# Substitutions in an antibody Fv against a Methanocella MJ1316 domain protein

The starting design is an antibody Fv whose heavy and light chains both sit against the target, an MJ1316 RNA cyclic group end recognition domain-containing protein from Methanocella.

Target: MVTPRDVLNRLKWKEGESIGEATVFYVHRGAPGDSKAISGADIVDLGGFCFELNTGTCIPYHRVYKITYRGRTVFERYKKRADERGI

Starting design: VH: QVQLQQSGPRLVRPSQTLSLTCAISGDSVSNTRALWSWIRQSPSRGLEWLGRTNYSSKWSNDYAVSVKSRITVNPDTSRNQFTLQLNSVTPEDTALYYCARRPLGGDRSIIWGQGTLVTVSS VL: QSALTQPASVSGSPGQSITISCTGTSSDVDLINMLSWYQQHPDKAPKVLLYELSKRPSGVSSRFSGSKSGNTASLTISGLQAEDQADYHCSSWSIDIPGVFGGGTKLTVL

Structure prediction before any mutation:
Amino acid sequence: MVTPRDVLNRLKWKEGESIGEATVFYVHRGAPGDSKAISGADIVDLGGFCFELNTGTCIPYHRVYKITYRGRTVFERYKKRADERGI
Amino acid sequence: QVQLQQSGPRLVRPSQTLSLTCAISGDSVSNTRALWSWIRQSPSRGLEWLGRTNYSSKWSNDYAVSVKSRITVNPDTSRNQFTLQLNSVTPEDTALYYCARRPLGGDRSIIWGQGTLVTVSS
Amino acid sequence: QSALTQPASVSGSPGQSITISCTGTSSDVDLINMLSWYQQHPDKAPKVLLYELSKRPSGVSSRFSGSKSGNTASLTISGLQAEDQADYHCSSWSIDIPGVFGGGTKLTVL
């Protein structure tokens, strides 16, 4: 299976791609709809477990349920299943 | 080498504003790869993160819920420093206050200021 | 209030290995995976020992190691030395609970 980490690394390193044109949707308890979206432009590091934002927050890959890139979906899974995996 | 030098009053009366300054040498407060934080330490609560400021494409801040209504952290690029303002202090705000630099990405070696013991008392 | 719980004190003799625990007060395992450990000697600012659970910054002795089991992180200090006598703090940065420290653990070297 292609993982959120695989998708984000491809967008960062592959010629002709730009991680800054991605939007990452992840589970965030307490936010409206238990969800948040961030621009790939805010990502400063792609770690093994989580990716780090320019705010110093690390978001675990297992929280990610959708990634869009240049207006199209390039990763998607059921939001509840992404949260259930993150145990 | 990056160094942080703190200054500010050590005694503050209840209901007043606590103000501390952290001067930076060896780095810039606008460094996009660093977060500039305030942390305090007391016997009753231990270490407590208060808030931060940082620059990416714009200045942003984040504050601990416990102090969010009373705190402001401001950068000063012209003096290469950042400040803490904590309004409406009570004796429970008595603590040793640290400023700190946290790098983004890579090795996360935090650099701490020397600490300032602030007493809130009549 | 802290979402991370540490024992108030631990002790050990020179040459022994000791472990200091840090337990999340919720079922949010993300808090433990992002955990850092700090060493603080009297009248000194804390110094990072480990970040991201087990990663060691340059200049930190390999005697310090980190692990987890369930919702509990552990700092292990092998070959205990007199200079290891200090306070030890765990800290984490979860997307749900930013900027949290444990209550600290006083290590006494006997």

All structures and binding changes here are computed, not measured. Numbering is sequential along each chain.

The heavy chain gathers around the target's stretch from Glu52 to Gly56. Heavy Arg102 and Arg108 form salt bridges with target Glu52, while heavy Leu104 and Leu35 rest on target Asn54 and Thr55, respectively. Light Met34 and Ile95 cover patches that include target Phe49 and Tyr26, and light Asp28, Asp30 and Asp96 all pair with target Arg63. Light Asp96 also reaches target Arg29.

Each step is made from and compared with the reference, the best design so far.

## Light CDR1 and CDR3

Problem: Does light V29D leave the predicted affinity unchanged?

Solution: No, predicted affinity rises, and this variant becomes the reference. Light Val29 only grazes target Gly86, and the aspartate has no steady partner, so direct contacts do not explain the gain.

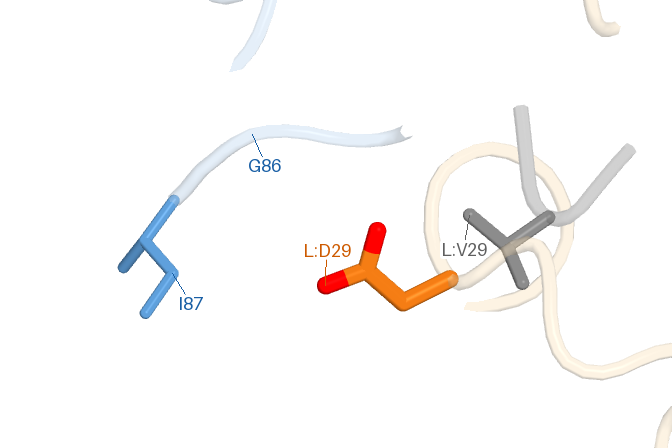
Light V29D near target Gly86 and Ile87, with the old side chain gray, the new one orange and the target's residues blue. Dashes in these pictures mark polar contacts in a single prediction; the text goes by what most predictions agree on, which may be fewer bonds.

Problem: Is complex formation favored or disfavored by light W93S?

Solution: It is predicted to be favored, and the substitution is kept. Light Trp93 brushes target Thr57, whereas the serine holds no contact. Light Ile95 gains packing on target Pro60, and light Asp30 loses packing on target His62. Removing a bulky, little-used ring may let the loop settle more comfortably.

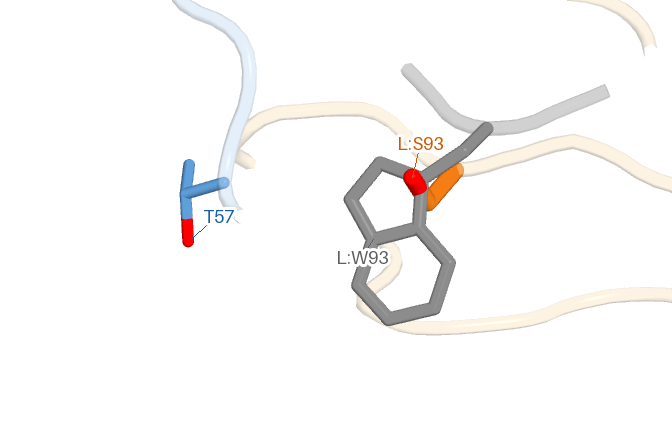
Light W93S beside target Thr57.

## Heavy CDR2 and light CDR1

Problem: Say heavy S60Y goes into the binder. Gain, loss or no real change?

Solution: A predicted gain, which joins the reference. Heavy Ser60 hardly reaches target Thr55, but the tyrosine packs against it. Heavy Leu35 and Arg52 shift their packing from target Thr55 to Gly56, and heavy Ser56 adds a hydrogen bond to target Asn54. The ring plausibly covers surface that serine is too small to fill.

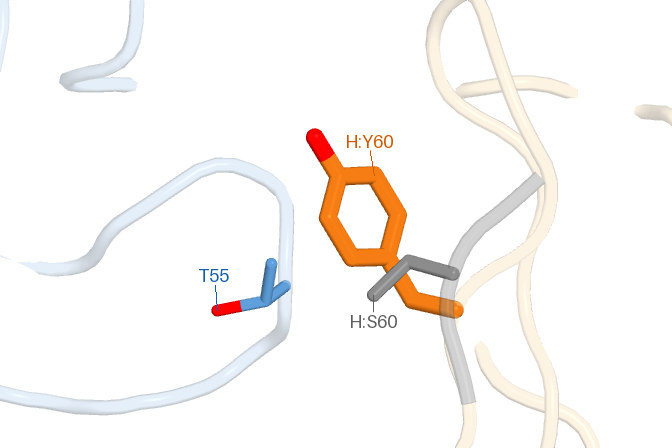
Heavy S60Y beside target Thr55.

Problem: Which way does affinity move with light S26K?

Solution: Predicted affinity stays about level, and the reference stands. Neither serine nor lysine makes a lasting contact with the target, so the added charge appears to have no partner.

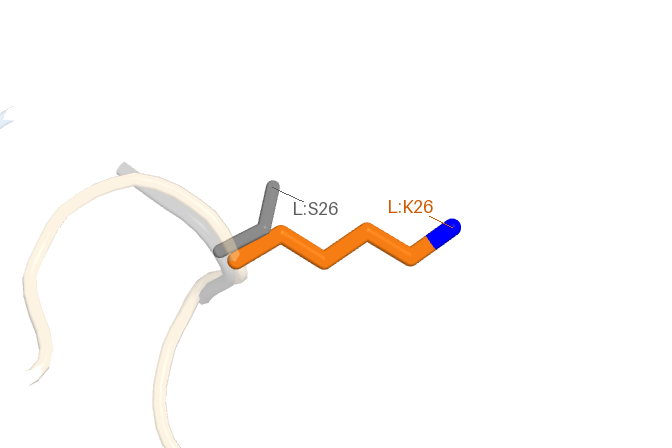
Light S26K, with no target residue close enough to draw.

Problem: Does light D30H enhance binding?

Solution: No, it reduces predicted binding and is dropped. Light Asp30 lies against target Pro60 and hydrogen-bonds to target His62; histidine keeps only the packing. Heavy Leu35 and Arg52 also slide back from target Gly56 to Thr55. A small carboxylate probably suits target His62, and the positive Arg63 next to it, better than another imidazole does.

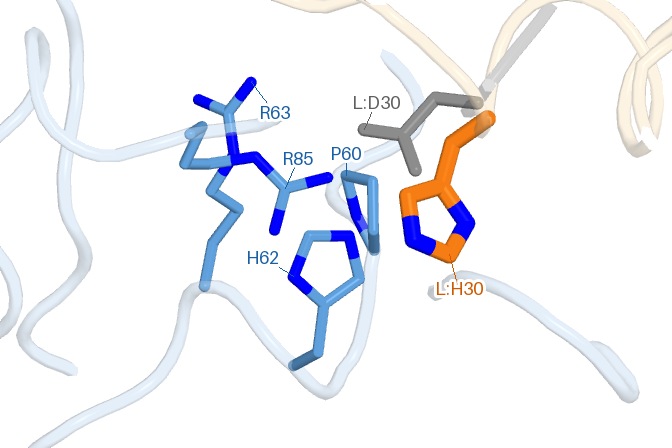
Light D30H with target Pro60, His62, Arg63 and Arg85.

Problem: Would light S27N make the binder worse or better?

Solution: Neither, by prediction, so the reference is unchanged. Neither side chain engages the target steadily. The salt bridge from light Asp96 to target Arg29 disappears in this model, without an evident cost.

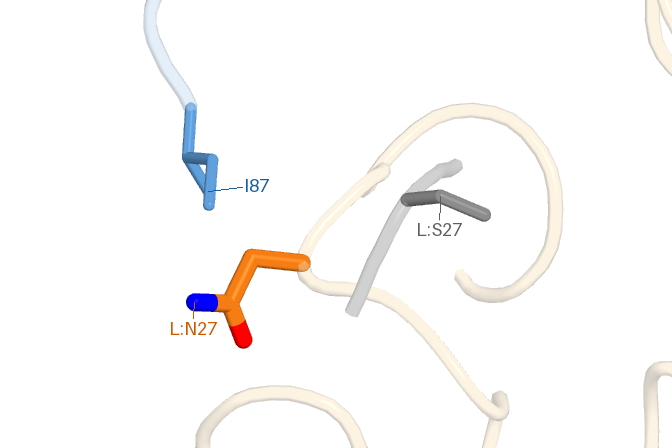
Light S27N near target Ile87, with the old binder laid onto the new pose.

Problem: Does light S27G leave affinity intact?

Solution: Yes, predicted affinity is intact, and the reference keeps its serine. Light Ser27 has no steady contact to lose, and glycine merely skims target Arg85.

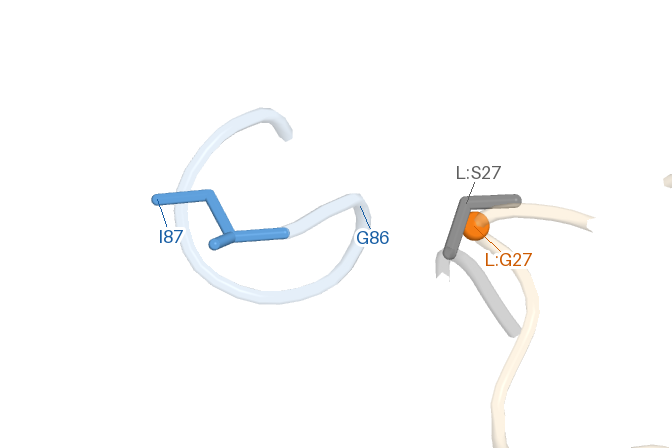
Light S27G near target Gly86 and Ile87.

## Heavy CDR1 and the first two light loops

Problem: Does heavy R33T favor or disfavor the complex?

Solution: Neither; computed binding is about the same, and the substitution is not kept. Heavy Arg33 has only a glancing contact with target Val44, so the shorter threonine, which lacks it, seems to give up little.

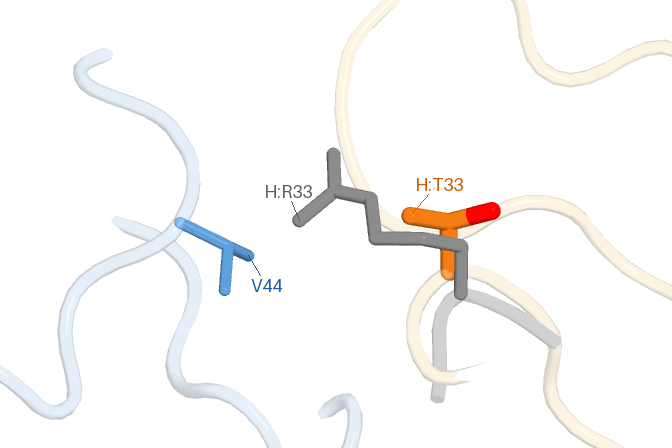
Heavy R33T near target Val44.

Problem: Suppose the binder carries light K55T. Is binding gained, lost or much the same?

Solution: Much the same in the model, so the reference holds. Light Lys55 just reaches target Gly47 and Gly48, which offer its charge no salt bridge. Threonine makes no steady contact.

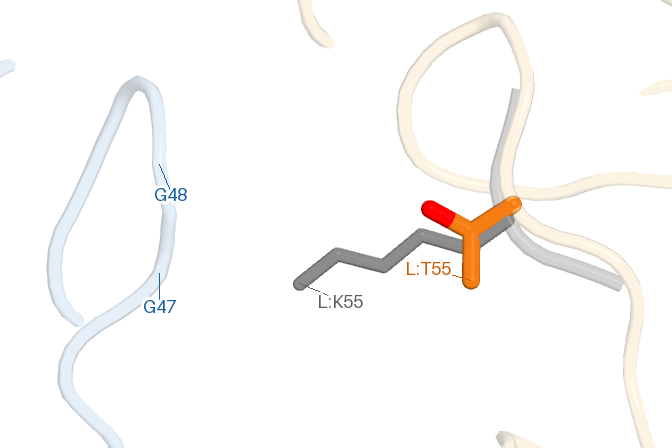
Light K55T near target Gly47 and Gly48.

Problem: In which direction does light S27I shift affinity?

Solution: Predicted affinity stays put, as does the reference. Like serine, isoleucine finds no stable hold on the target. With asparagine, glycine and isoleucine all faring alike, this position appears largely indifferent to side-chain chemistry.

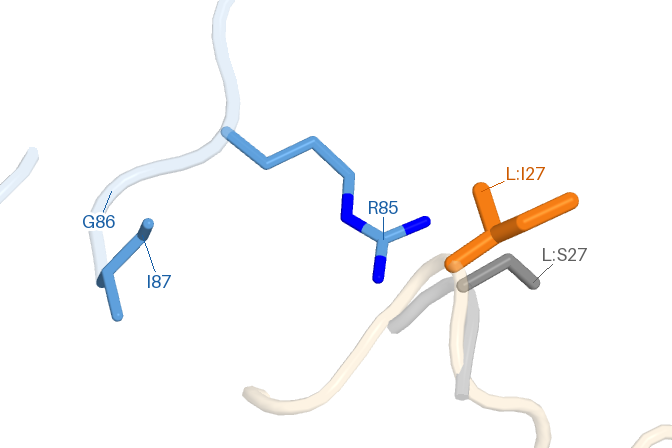
Light S27I near target Arg85, Gly86 and Ile87.

## Around target Asn54 and Arg29

Problem: Does the heavy N54Q variant improve binding?

Solution: No, predicted binding falls sharply, and asparagine stays. Heavy Asn54 hydrogen-bonds to the backbone of the target's own Asn54. Glutamine keeps that bond and also presses on target Thr55, but heavy Tyr60 loses its packing there, and heavy Leu35 and Arg52 lose theirs on target Gly56. New contacts, heavy Arg33 on target Val44 and light Glu52 on target Phe49, do not make up the difference. One extra methylene seems to crowd a closely fitted cluster.

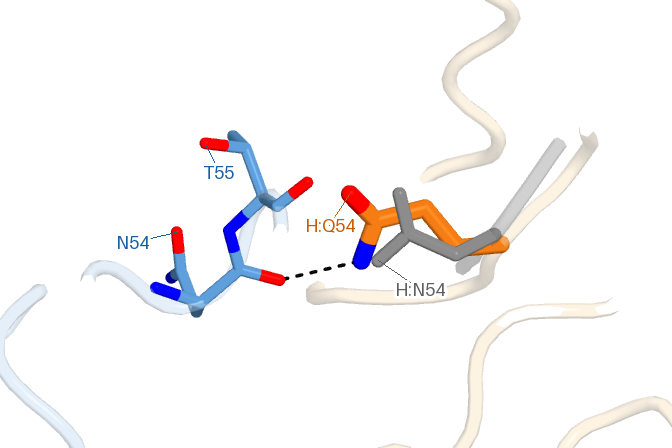
Heavy N54Q with target Asn54 and Thr55.

Problem: Would the binder do better or worse with light D96E?

Solution: It is predicted to do about as well, and aspartate remains in the reference. Glutamate preserves the salt bridge that light Asp96 makes to target Arg29, packs against that residue, hydrogen-bonds to its backbone and also pairs with target Arg63. These extra contacts bring no clear benefit, perhaps because a longer, more flexible side chain costs more to hold in place.

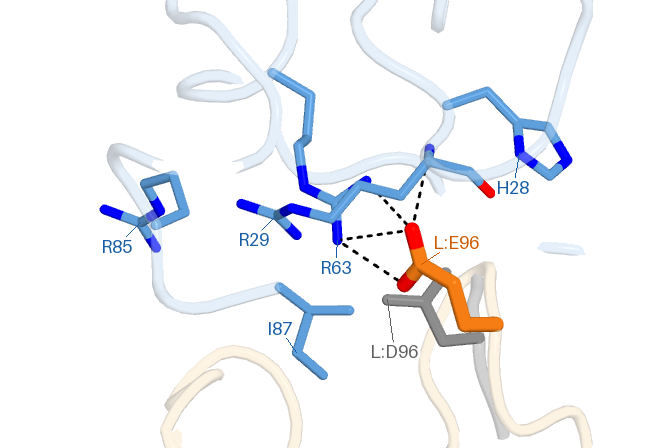
Light D96E with target His28, Arg29 and Arg63.

Problem: Say heavy L35S is introduced. Gain, loss or no real change in binding?

Solution: A large predicted loss, so leucine is retained. Heavy Leu35 lies against target Gly56, while serine has no steady contact. Glycine leaves its backbone exposed, and leucine probably supplies a nonpolar cover that a short, polar side chain cannot.

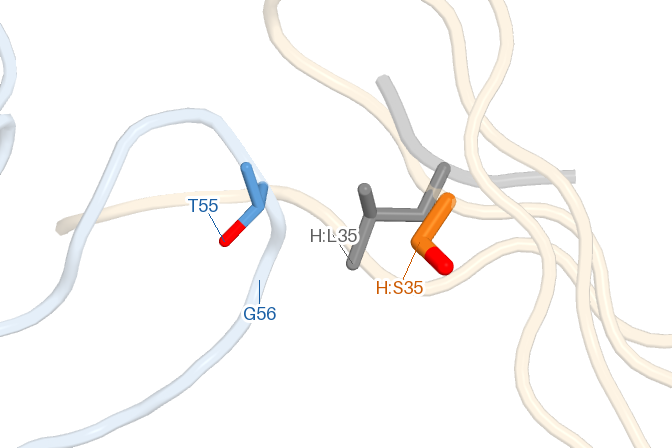
Heavy L35S with target Thr55 and Gly56.

Problem: Where does affinity go with heavy L104S?

Solution: Downward in the prediction, and the reference is unchanged. Heavy Leu104 packs across target Val44, Glu52 and Asn54. Serine trades this for a hydrogen bond to target Glu52, apparently a poor exchange when that residue already has polar partners in the same heavy loop.

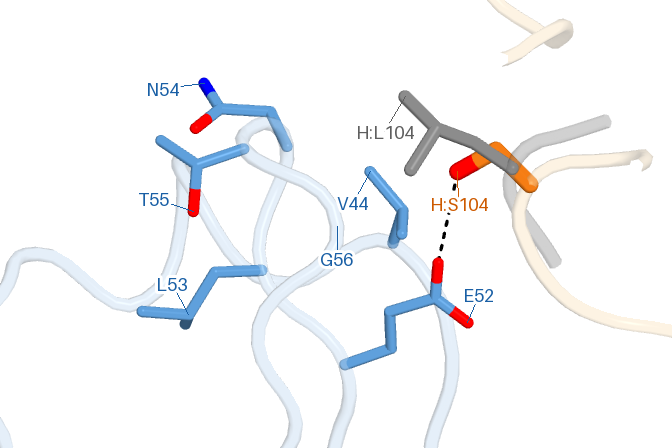
Heavy L104S with target Val44 and the stretch from Glu52 to Gly56.

Problem: Is affinity preserved with light D96L?

Solution: No, predicted affinity drops steeply, and the substitution is discarded. The salt bridge from light Asp96 to target Arg29 is gone, and leucine only brushes target His28, Arg29 and Ile87. Since glutamate is tolerated, negative charge likely matters here. Light S27N loses the same bridge without penalty, however, so general charge complementarity may count for more than that one pairing.

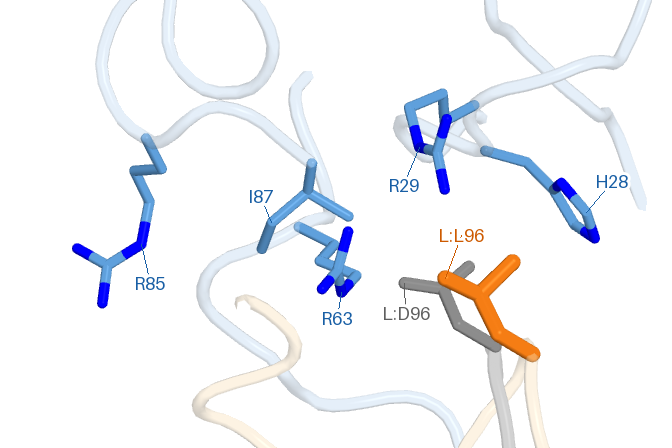
Light D96L with target His28, Arg29, Arg63 and Ile87.

## The whole interface

The best design overall is light V29D + light W93S + heavy S60Y. Its predicted binding is far better than that of the starting design, and its interface is modelled with moderate confidence.

Final design: VH: QVQLQQSGPRLVRPSQTLSLTCAISGDSVSNTRALWSWIRQSPSRGLEWLGRTNYSSKWYNDYAVSVKSRITVNPDTSRNQFTLQLNSVTPEDTALYYCARRPLGGDRSIIWGQGTLVTVSS VL: QSALTQPASVSGSPGQSITISCTGTSSDDDLINMLSWYQQHPDKAPKVLLYELSKRPSGVSSRFSGSKSGNTASLTISGLQAEDQADYHCSSSSIDIPGVFGGGTKLTVL

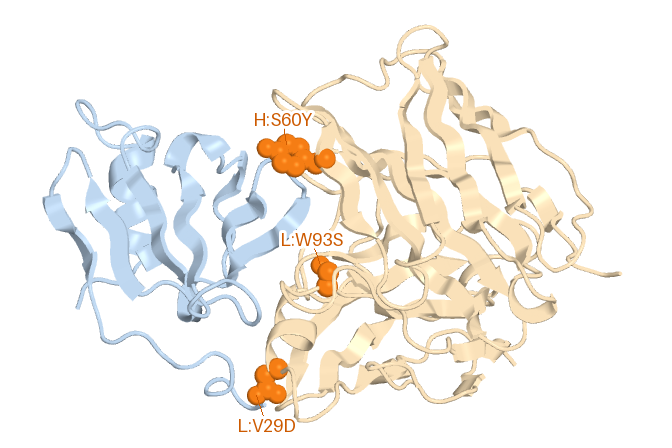
The final complex, with the target pale blue, the binder pale orange and the side chains that differ from the start as orange spheres.

Around the target's Asn54 to Gly56 loop, the predictions favor close packing: leucine at heavy 35 and 104, tyrosine at heavy 60 and a compact asparagine at heavy 54. Facing target His62 and Arg29, they favor acids: aspartate at light 30, and aspartate or glutamate at light 96. They also prefer serine to tryptophan at light 93 and aspartate to valine at light 29, though neither preferred residue holds the target directly.

Heavy Arg102 and Arg108 keep their salt bridges to target Glu52, and light Met34 and Ile95 supply broad packing, but no step tests them. Light 26, 27 and 55 and heavy 33 make little difference in the variants tried.

The changes to avoid, by these predictions, are shrinking the packing leucines to serine, lengthening heavy Asn54 and removing the acids at light 30 and 96.